# Fitting a nanobody to a HicA toxin

The nanobody covered a patch of helices and loops on its target, a HicA family toxin from a type II toxin-antitoxin system. Charged and hydrophobic side chains shared this surface.

Target: MSVNPLKNVSLKECRRFLLKVGCQNKRTTGGHEHWTRSDLLRPITIQTHIDPVPERIMKQIIKALEIDRDEFLEIMKSL

Starting nanobody: QVQLQESGGGLVQPGGSLRLSCAASGTLIANSRLGWYRQAPGKERELVASIDRKGYKIYAESVEGRFTISRDNVKNTLYLQMNSLKPEDTAMYYCRDSNRKSWGQGTQVTVSS

The two are predicted to dock like this:
Amino acid sequence: MSVNPLKNVSLKECRRFLLKVGCQNKRTTGGHEHWTRSDLLRPITIQTHIDPVPERIMKQIIKALEIDRDEFLEIMKSL
Amino acid sequence: QVQLQESGGGLVQPGGSLRLSCAASGTLIANSRLGWYRQAPGKERELVASIDRKGYKIYAESVEGRFTISRDNVKNTLYLQMNSLKPEDTAMYYCRDSNRKSWGQGTQVTVSS
Repeated sequence: MSVNPLKNVSLKECRRFLLKVGCQNKRTTGGHEHWTRSDLLRPITIQTHIDPVPERIMKQIIKALEIDRDEFLEIMKSL
Repeated sequence: QVQLQESGGGLVQPGGSLRLSCAASGTLIANSRLGWYRQAPGKERELVASIDRKGYKIYAESVEGRFTISRDNVKNTLYLQMNSLKPEDTAMYYCRDSNRKSWGQGTQVTVSS
């Protein structure tokens, strides 16, 4: 049975992950946090009232950061 | 076929330093996210450090400030400089290319108490 590490990621965990991989929260406006890193074409945006972060949003985040699911799991274990 | 070979492990006293190397063949490391992982007996494998294609580095909290990951794309080699070593750093250390899902065979680091 494979584990789906992208399910049930809390907002707190997602923020810790983004900090760990070098992103910065540049602004929070209107219930949205905008997270940047110099290599990203667009900021990563998460909604501050949706907890846990939807799996589809986590998929978009790790795709943008070029992190696969296995590496994401290992990074999350190290937090 | 990608081959990763770790070296530089050994026995060191607490407070000492080691530099691990991971020589890659069969791929260019410049195109990959690379990492160092470690596993002590009876424990789960854990991420120690990783570096992406753009040079962004991640460190486990337990090693931050003491270890430095780097790579030399010309030599096609990944490094881990380990300073201020502690007995809890004792483990088998593995190099990983995350894009190819390739692992090296490991190099032992032992920090005597």

Every structure and binding outcome here was computed, and none was measured. Numbering is sequential along each chain, and the starting nanobody served as the first running best.

## Round 1

The binder with Lys57 to Trp and Tyr59 to Glu, both in CDR2, was expected to bind about as avidly as the running best, which stayed. Lys57 had lacked a steady partner, while Tyr59 had hydrogen-bonded through its backbone to target Lys20. Neither side chain appeared central, although the variant's pose was uncertain.

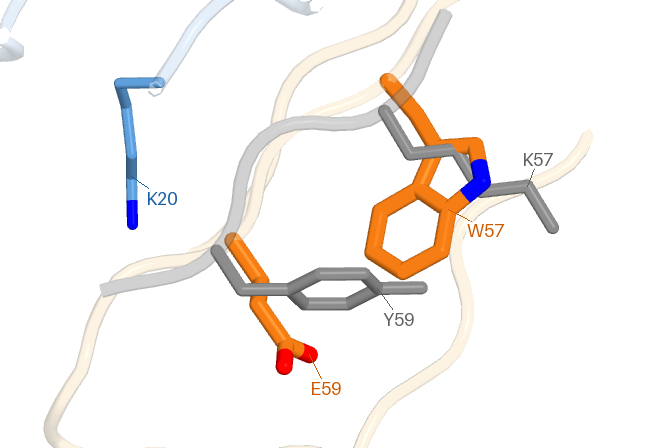
Tyr59 to Glu and Lys57 to Trp with target Lys20, showing old side chains in gray, new ones in orange and target residues in blue. Dashes in these pictures mark polar contacts in a single prediction; the text follows the consensus of the predictions, so the two can differ.

## Round 2

Against the running best, the variant with Arg33 to Ser in CDR1 and Tyr56 to Phe in CDR2 lost on predicted affinity. Arg33 had formed a salt bridge with target Glu71, and Tyr56 a hydrogen bond with target Ser38. Removing the charge or the hydroxyl may have hurt, but the variant could not be placed reliably.

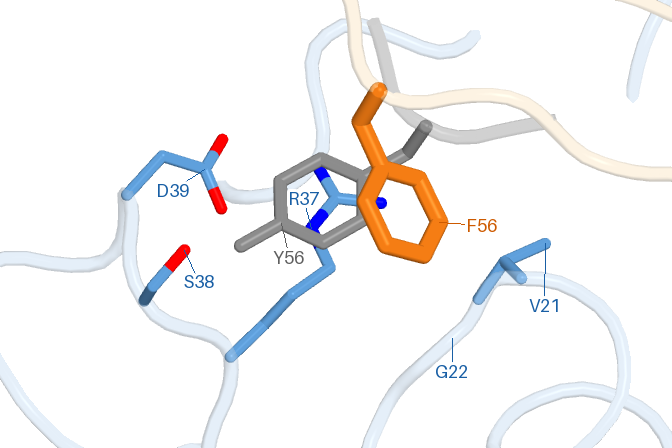
Tyr56 to Phe, with target Arg37, Ser38 and Asp39.

## Round 3

The binder bearing Ser50 to Gly and Lys54 to Ser, both in CDR2, underperformed the running best in the prediction. Ser50 had only grazed target Glu71, while Lys54 had rested against target Asp39. No dependable pose emerged, though losing a positive charge beside that aspartate was a plausible cost.

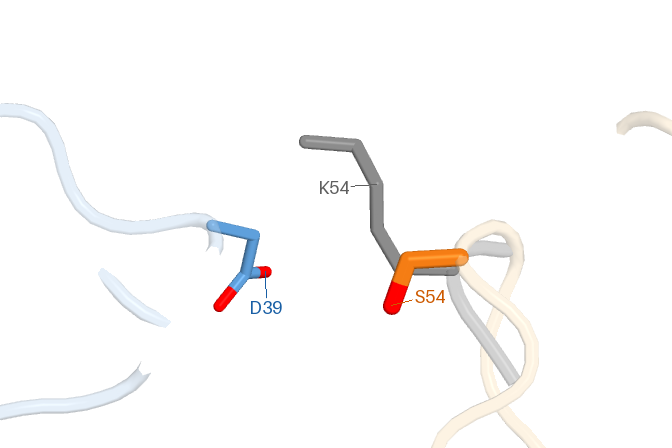
Lys54 to Ser, with target Asp39.

## Round 4

With Arg33 to His and Tyr56 to Phe, the binder was expected to bind about as avidly as the running best, and neither mutation was kept. In a shifted pose, His33 replaced the salt bridge with hydrogen bonds to target Glu71 and the Glu66 backbone. Phe56 lay against target Val21 instead of Arg37 and Asp39. Gains and losses seemed to balance.

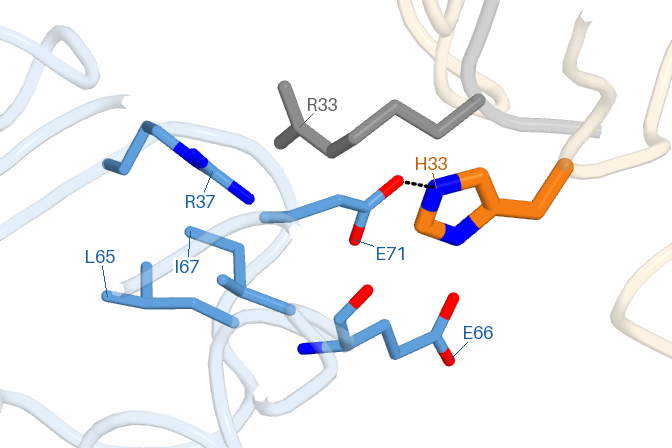
Arg33 to His, with target Glu66, Ile67 and Glu71.

## Round 5

Against the running best, the variant with Tyr56 to His and, in CDR3, Arg96 to Ser roughly tied on predicted affinity and was set aside. Tyr56 had leaned on target Arg37 and Asp39, while Arg96 had merely brushed target Asp68, Asp70 and Glu71. An uncertain pose left the tie unexplained.

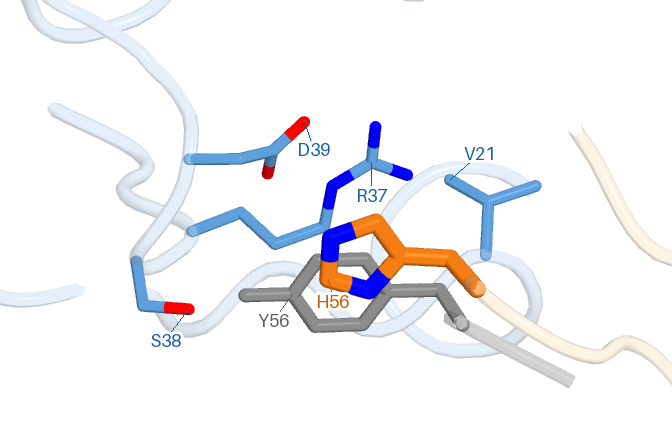
Tyr56 to His, with target Arg37, Ser38 and Asp39.

## Round 6

The binder bearing Tyr56 to Trp and Tyr59 to Lys was predicted to perform like the running best, which remained. Trp56 still covered target Arg37 and Asp39, hydrogen-bonding to Asp39 instead of Ser38. Lys59 preserved the bond to target Lys20, as a backbone contact can survive a change of side chain.

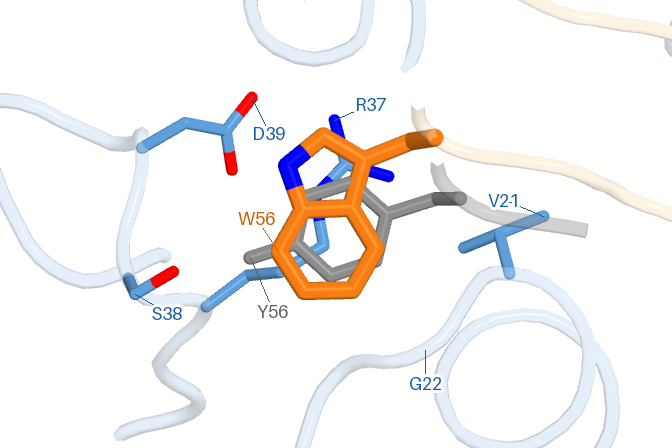
Tyr56 to Trp, with target Arg37, Ser38 and Asp39.

## Round 7

The binder with Tyr56 to Arg and, in CDR3, Ser98 to Asn was expected to bind about as avidly as the running best, and was not retained. Arg56 gained a salt bridge to target Asp39 but approached the positive target Arg37, so attraction and repulsion may have cancelled. Asn98, like serine, hydrogen-bonded to target Glu71.

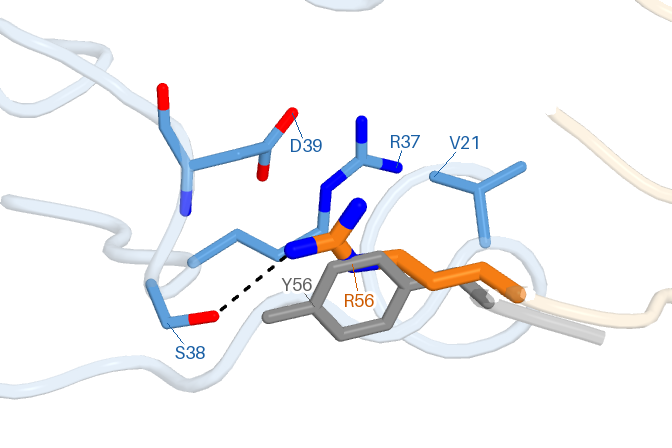
Tyr56 to Arg, with target Arg37, Ser38 and Asp39.

## Round 8

Against the running best, the variant with Asp52 to Asn and Lys54 to Arg, both in CDR2, won on predicted affinity, and both mutations were carried forward. Asp52 had paired with target Arg37 but sat near the negative target Asp39. Neutral Asn52 hydrogen-bonded to that aspartate instead. Where lysine had only rested against target Asp39, Arg54 added a salt bridge and a bond to its backbone.

Together these changes apparently outweighed the lost Arg37 pairing and lost hydrogen bonds to target Ser38 and Lys20.

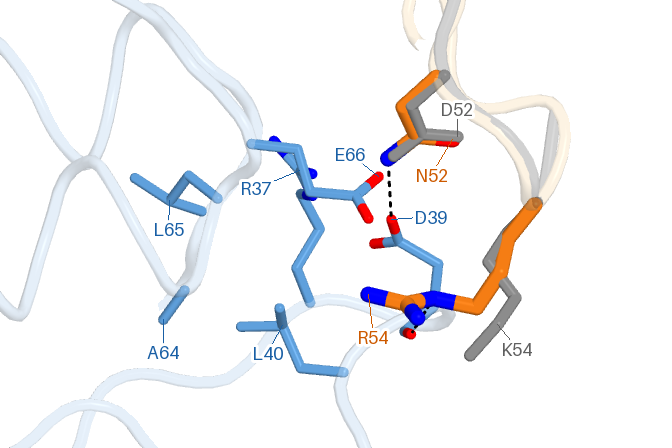
Lys54 to Arg and Asp52 to Asn, with the old binder laid onto the new pose beside target Arg37, Asp39 and Glu66.

## Round 9

The binder bearing Asn52 to Asp and Tyr56 to Gln was computed to underperform the running best. Asn52 had hydrogen-bonded to target Asp39, and the Tyr56 ring had covered target Arg37 and Asp39. Renewed repulsion or lost packing could have been responsible, but the new pose was too uncertain to tell.

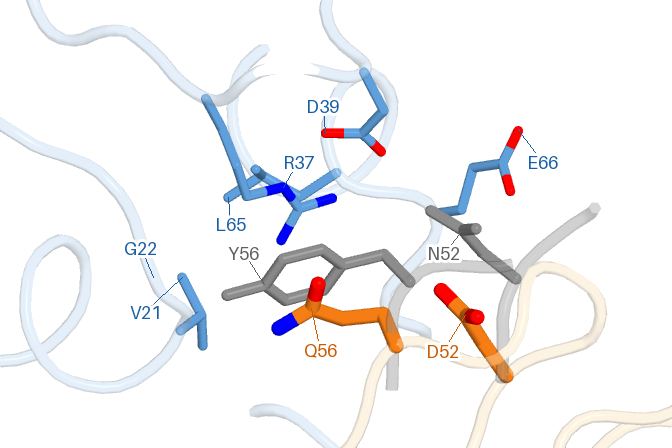
Tyr56 to Gln and Asn52 to Asp, with target Arg37, Asp39 and Glu66.

## Round 10

The binder with Arg33 to Lys and, in CDR2, Ile58 to Arg was expected to bind far more avidly than the running best, and replaced it. Ile58 had touched target Val21, whereas Arg58 formed a salt bridge with Glu71 on a target helix. Lys33 kept its predecessor's bridge to that glutamate and bonded to the backbone of target Glu66.

Binder Arg53 and Arg54 also gained contacts around target Ala64 and Glu66, although binder Arg96 lost a bridge to target Asp68. The pair probably seated CDR2 more snugly against the acidic surface.

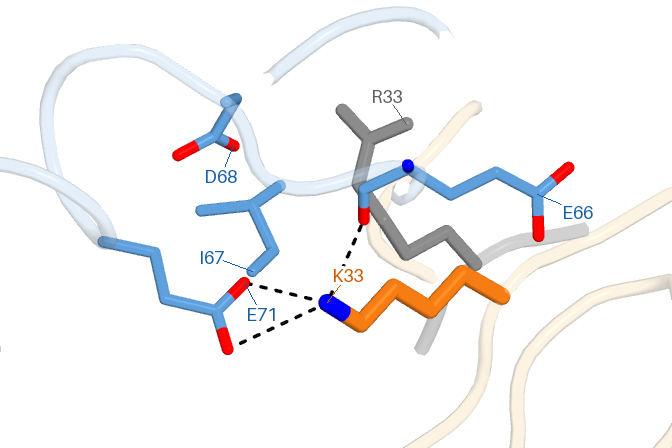
Arg33 to Lys, with target Glu66, Ile67 and Glu71.

## Round 11

Against the running best, the variant with Arg53 to His and Arg58 to Leu, both in CDR2, lost heavily on predicted affinity. Arg53 had held target Glu66 through packing, a backbone bond and a salt bridge, whereas His53 offered only hydrogen bonding. Leu58 met target Val21 instead of Glu71. Shorter, largely neutral side chains seemed poor partners for these glutamates.

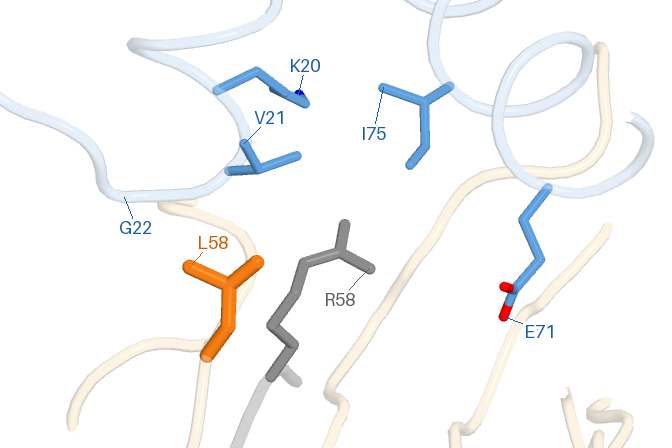
Arg58 to Leu, with target Val21, Glu71 and Ile75.

## Round 12

The binder bearing Asn52 to Asp and Arg58 to Ile underperformed the running best when modelled. The pose moved, and Asp52 found no steady partner where asparagine had bonded to target Asp39 and Glu66. Ile58 lay against target Glu71 and Ile75 but could not keep the salt bridge. Both mutations likely worsened the charge match.

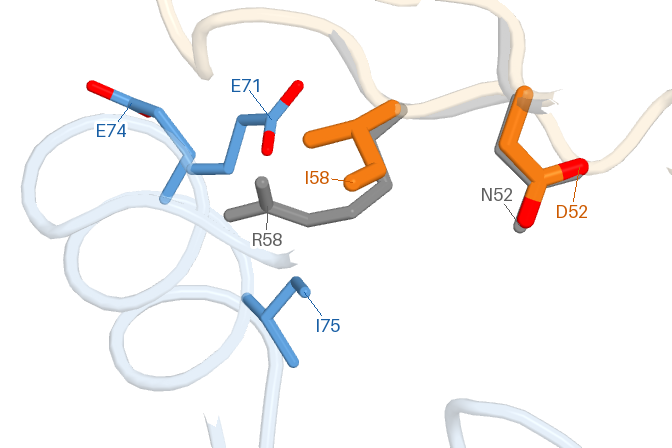
Arg58 to Ile and Asn52 to Asp, with the old binder laid onto the new pose beside target Glu71, Glu74 and Ile75.

## Round 13

The binder with Arg53 to Tyr and Arg54 to Lys was expected to bind far less avidly than the running best. Both arginines had paired with target Glu66, and Arg54 had also reached target Asp39 and the Ala64 backbone. Tyrosine lacks the charge, and lysine lacks arginine's broad spread of hydrogen-bond donors. Either might have mattered, though no reliable pose confirmed this.

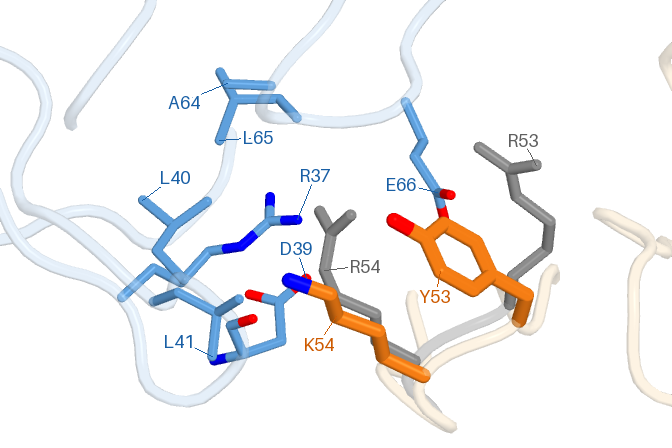
Arg54 to Lys and Arg53 to Tyr, with the variant laid onto the earlier pose beside target Asp39, Ala64 and Glu66.

## Round 14

Against the running best, the variant with Lys33 to Ser and Arg58 to Ile lost on predicted affinity. Ser33 still bonded to the backbone of target Glu66, and Ile58 touched target Val21, but neither bridged to target Glu71. The binder shifted, and its Arg54 lost the salt bridge to target Asp39, suggesting that the cost spread beyond the mutated sites.

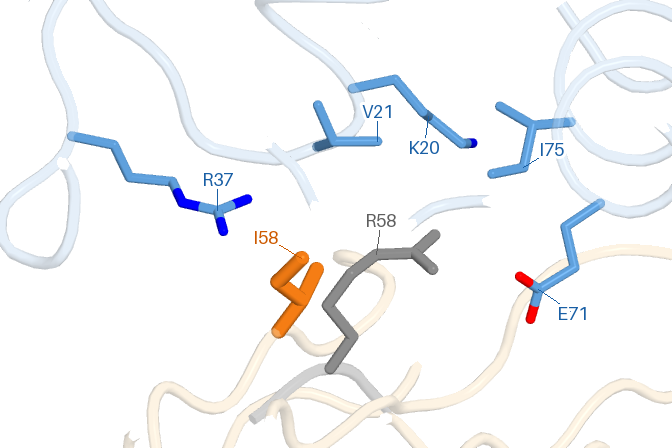
Arg58 to Ile, with target Val21, Glu71 and Ile75.

## Round 15

The binder bearing Lys33 to Asp and Arg54 to Leu was predicted to fall far short of the running best. The old side chains had formed salt bridges with target Glu71, Asp39 and Glu66. An acid and a hydrocarbon presumably suited these carboxylates poorly, although their placement remained unclear.

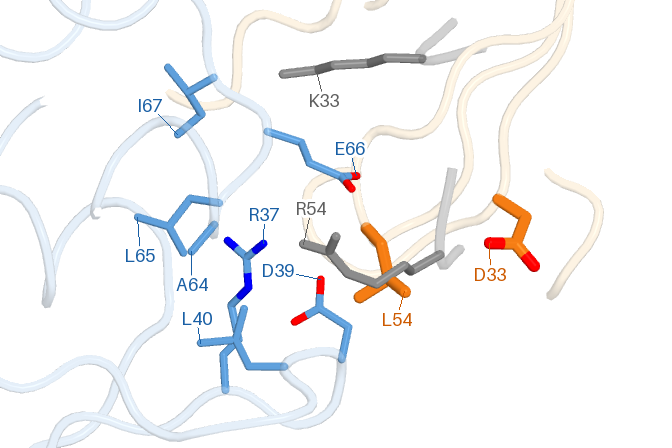
Arg54 to Leu and Lys33 to Asp, with target Asp39, Ala64 and Glu66.

## Round 16

The binder with Arg54 to Met and Tyr56 to Phe was expected to bind much less avidly than the running best. Phenylalanine retained the ring that had covered target Arg37 and Asp39, but methionine could not reproduce arginine's salt bridges. Position 54 was therefore the likelier cause, though it was not changed alone and the pose was unresolved.

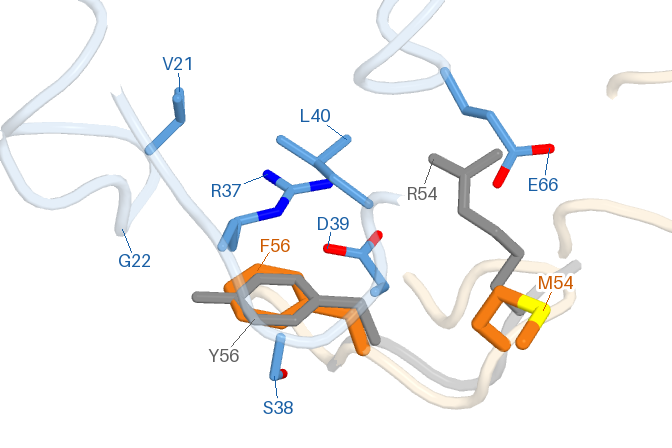
Arg54 to Met and Tyr56 to Phe, with target Arg37, Asp39 and Glu66.

## Round 17

Against the running best, the variant with Lys33 to Ile and, in CDR3, Asn99 to Asp won on predicted affinity, and both mutations were kept. Ile33 gave up lysine's polar contacts and settled against target Glu66, while position 99 had no steady contact before or after.

Target Glu71 gained a hydrogen bond from binder Ser50 and packing from framework Leu47, whose backbone also bonded to target Glu74. These contacts may have repaid the lost salt bridge, but neither mutation could be credited alone.

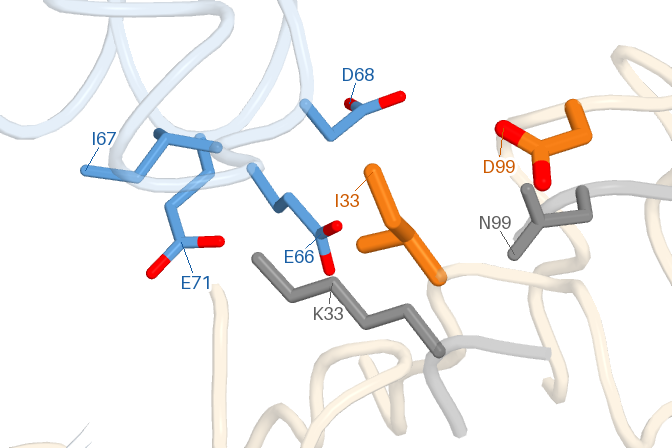
Lys33 to Ile and Asn99 to Asp, with target Glu66, Asp68 and Glu71.

## What the target wanted

The best design overall came from round 17 and was predicted to bind far better than the start. It carried Arg33 to Ile, Asp52 to Asn, Lys54 to Arg, Ile58 to Arg and Asn99 to Asp, and its interface was modelled with confidence.

Final nanobody: QVQLQESGGGLVQPGGSLRLSCAASGTLIANSILGWYRQAPGKERELVASINRRGYKRYAESVEGRFTISRDNVKNTLYLQMNSLKPEDTAMYYCRDSDRKSWGQGTQVTVSS

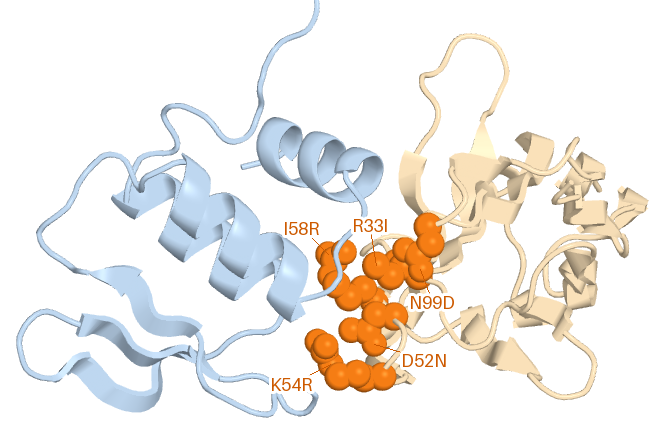
The final complex, with the target pale blue, the binder pale orange and side chains that differ from the start as orange spheres.

The predictions favored a CDR2 that presented positive charges and hydrogen-bond donors to the target's acids. Binder Arg53 paired with target Glu66, Arg54 spanned the target loops carrying Asp39 and Glu66, and Arg58 reached target Glu71 while lying against Val21. A neutral amide at binder position 52 suited the space beside target Asp39 and Glu66. Around this core, binder Arg96 paired with target Asp68 and Asp70, and framework Glu44 with target Lys77.

Binder position 33 did not require a positive charge in the final setting, and position 56 accepted several large side chains in the starting one. The predictions disfavored every variant that restored Asp52 or replaced arginine at 53, 54 or 58. Because mutations always came in pairs, these single-position preferences remained inferences.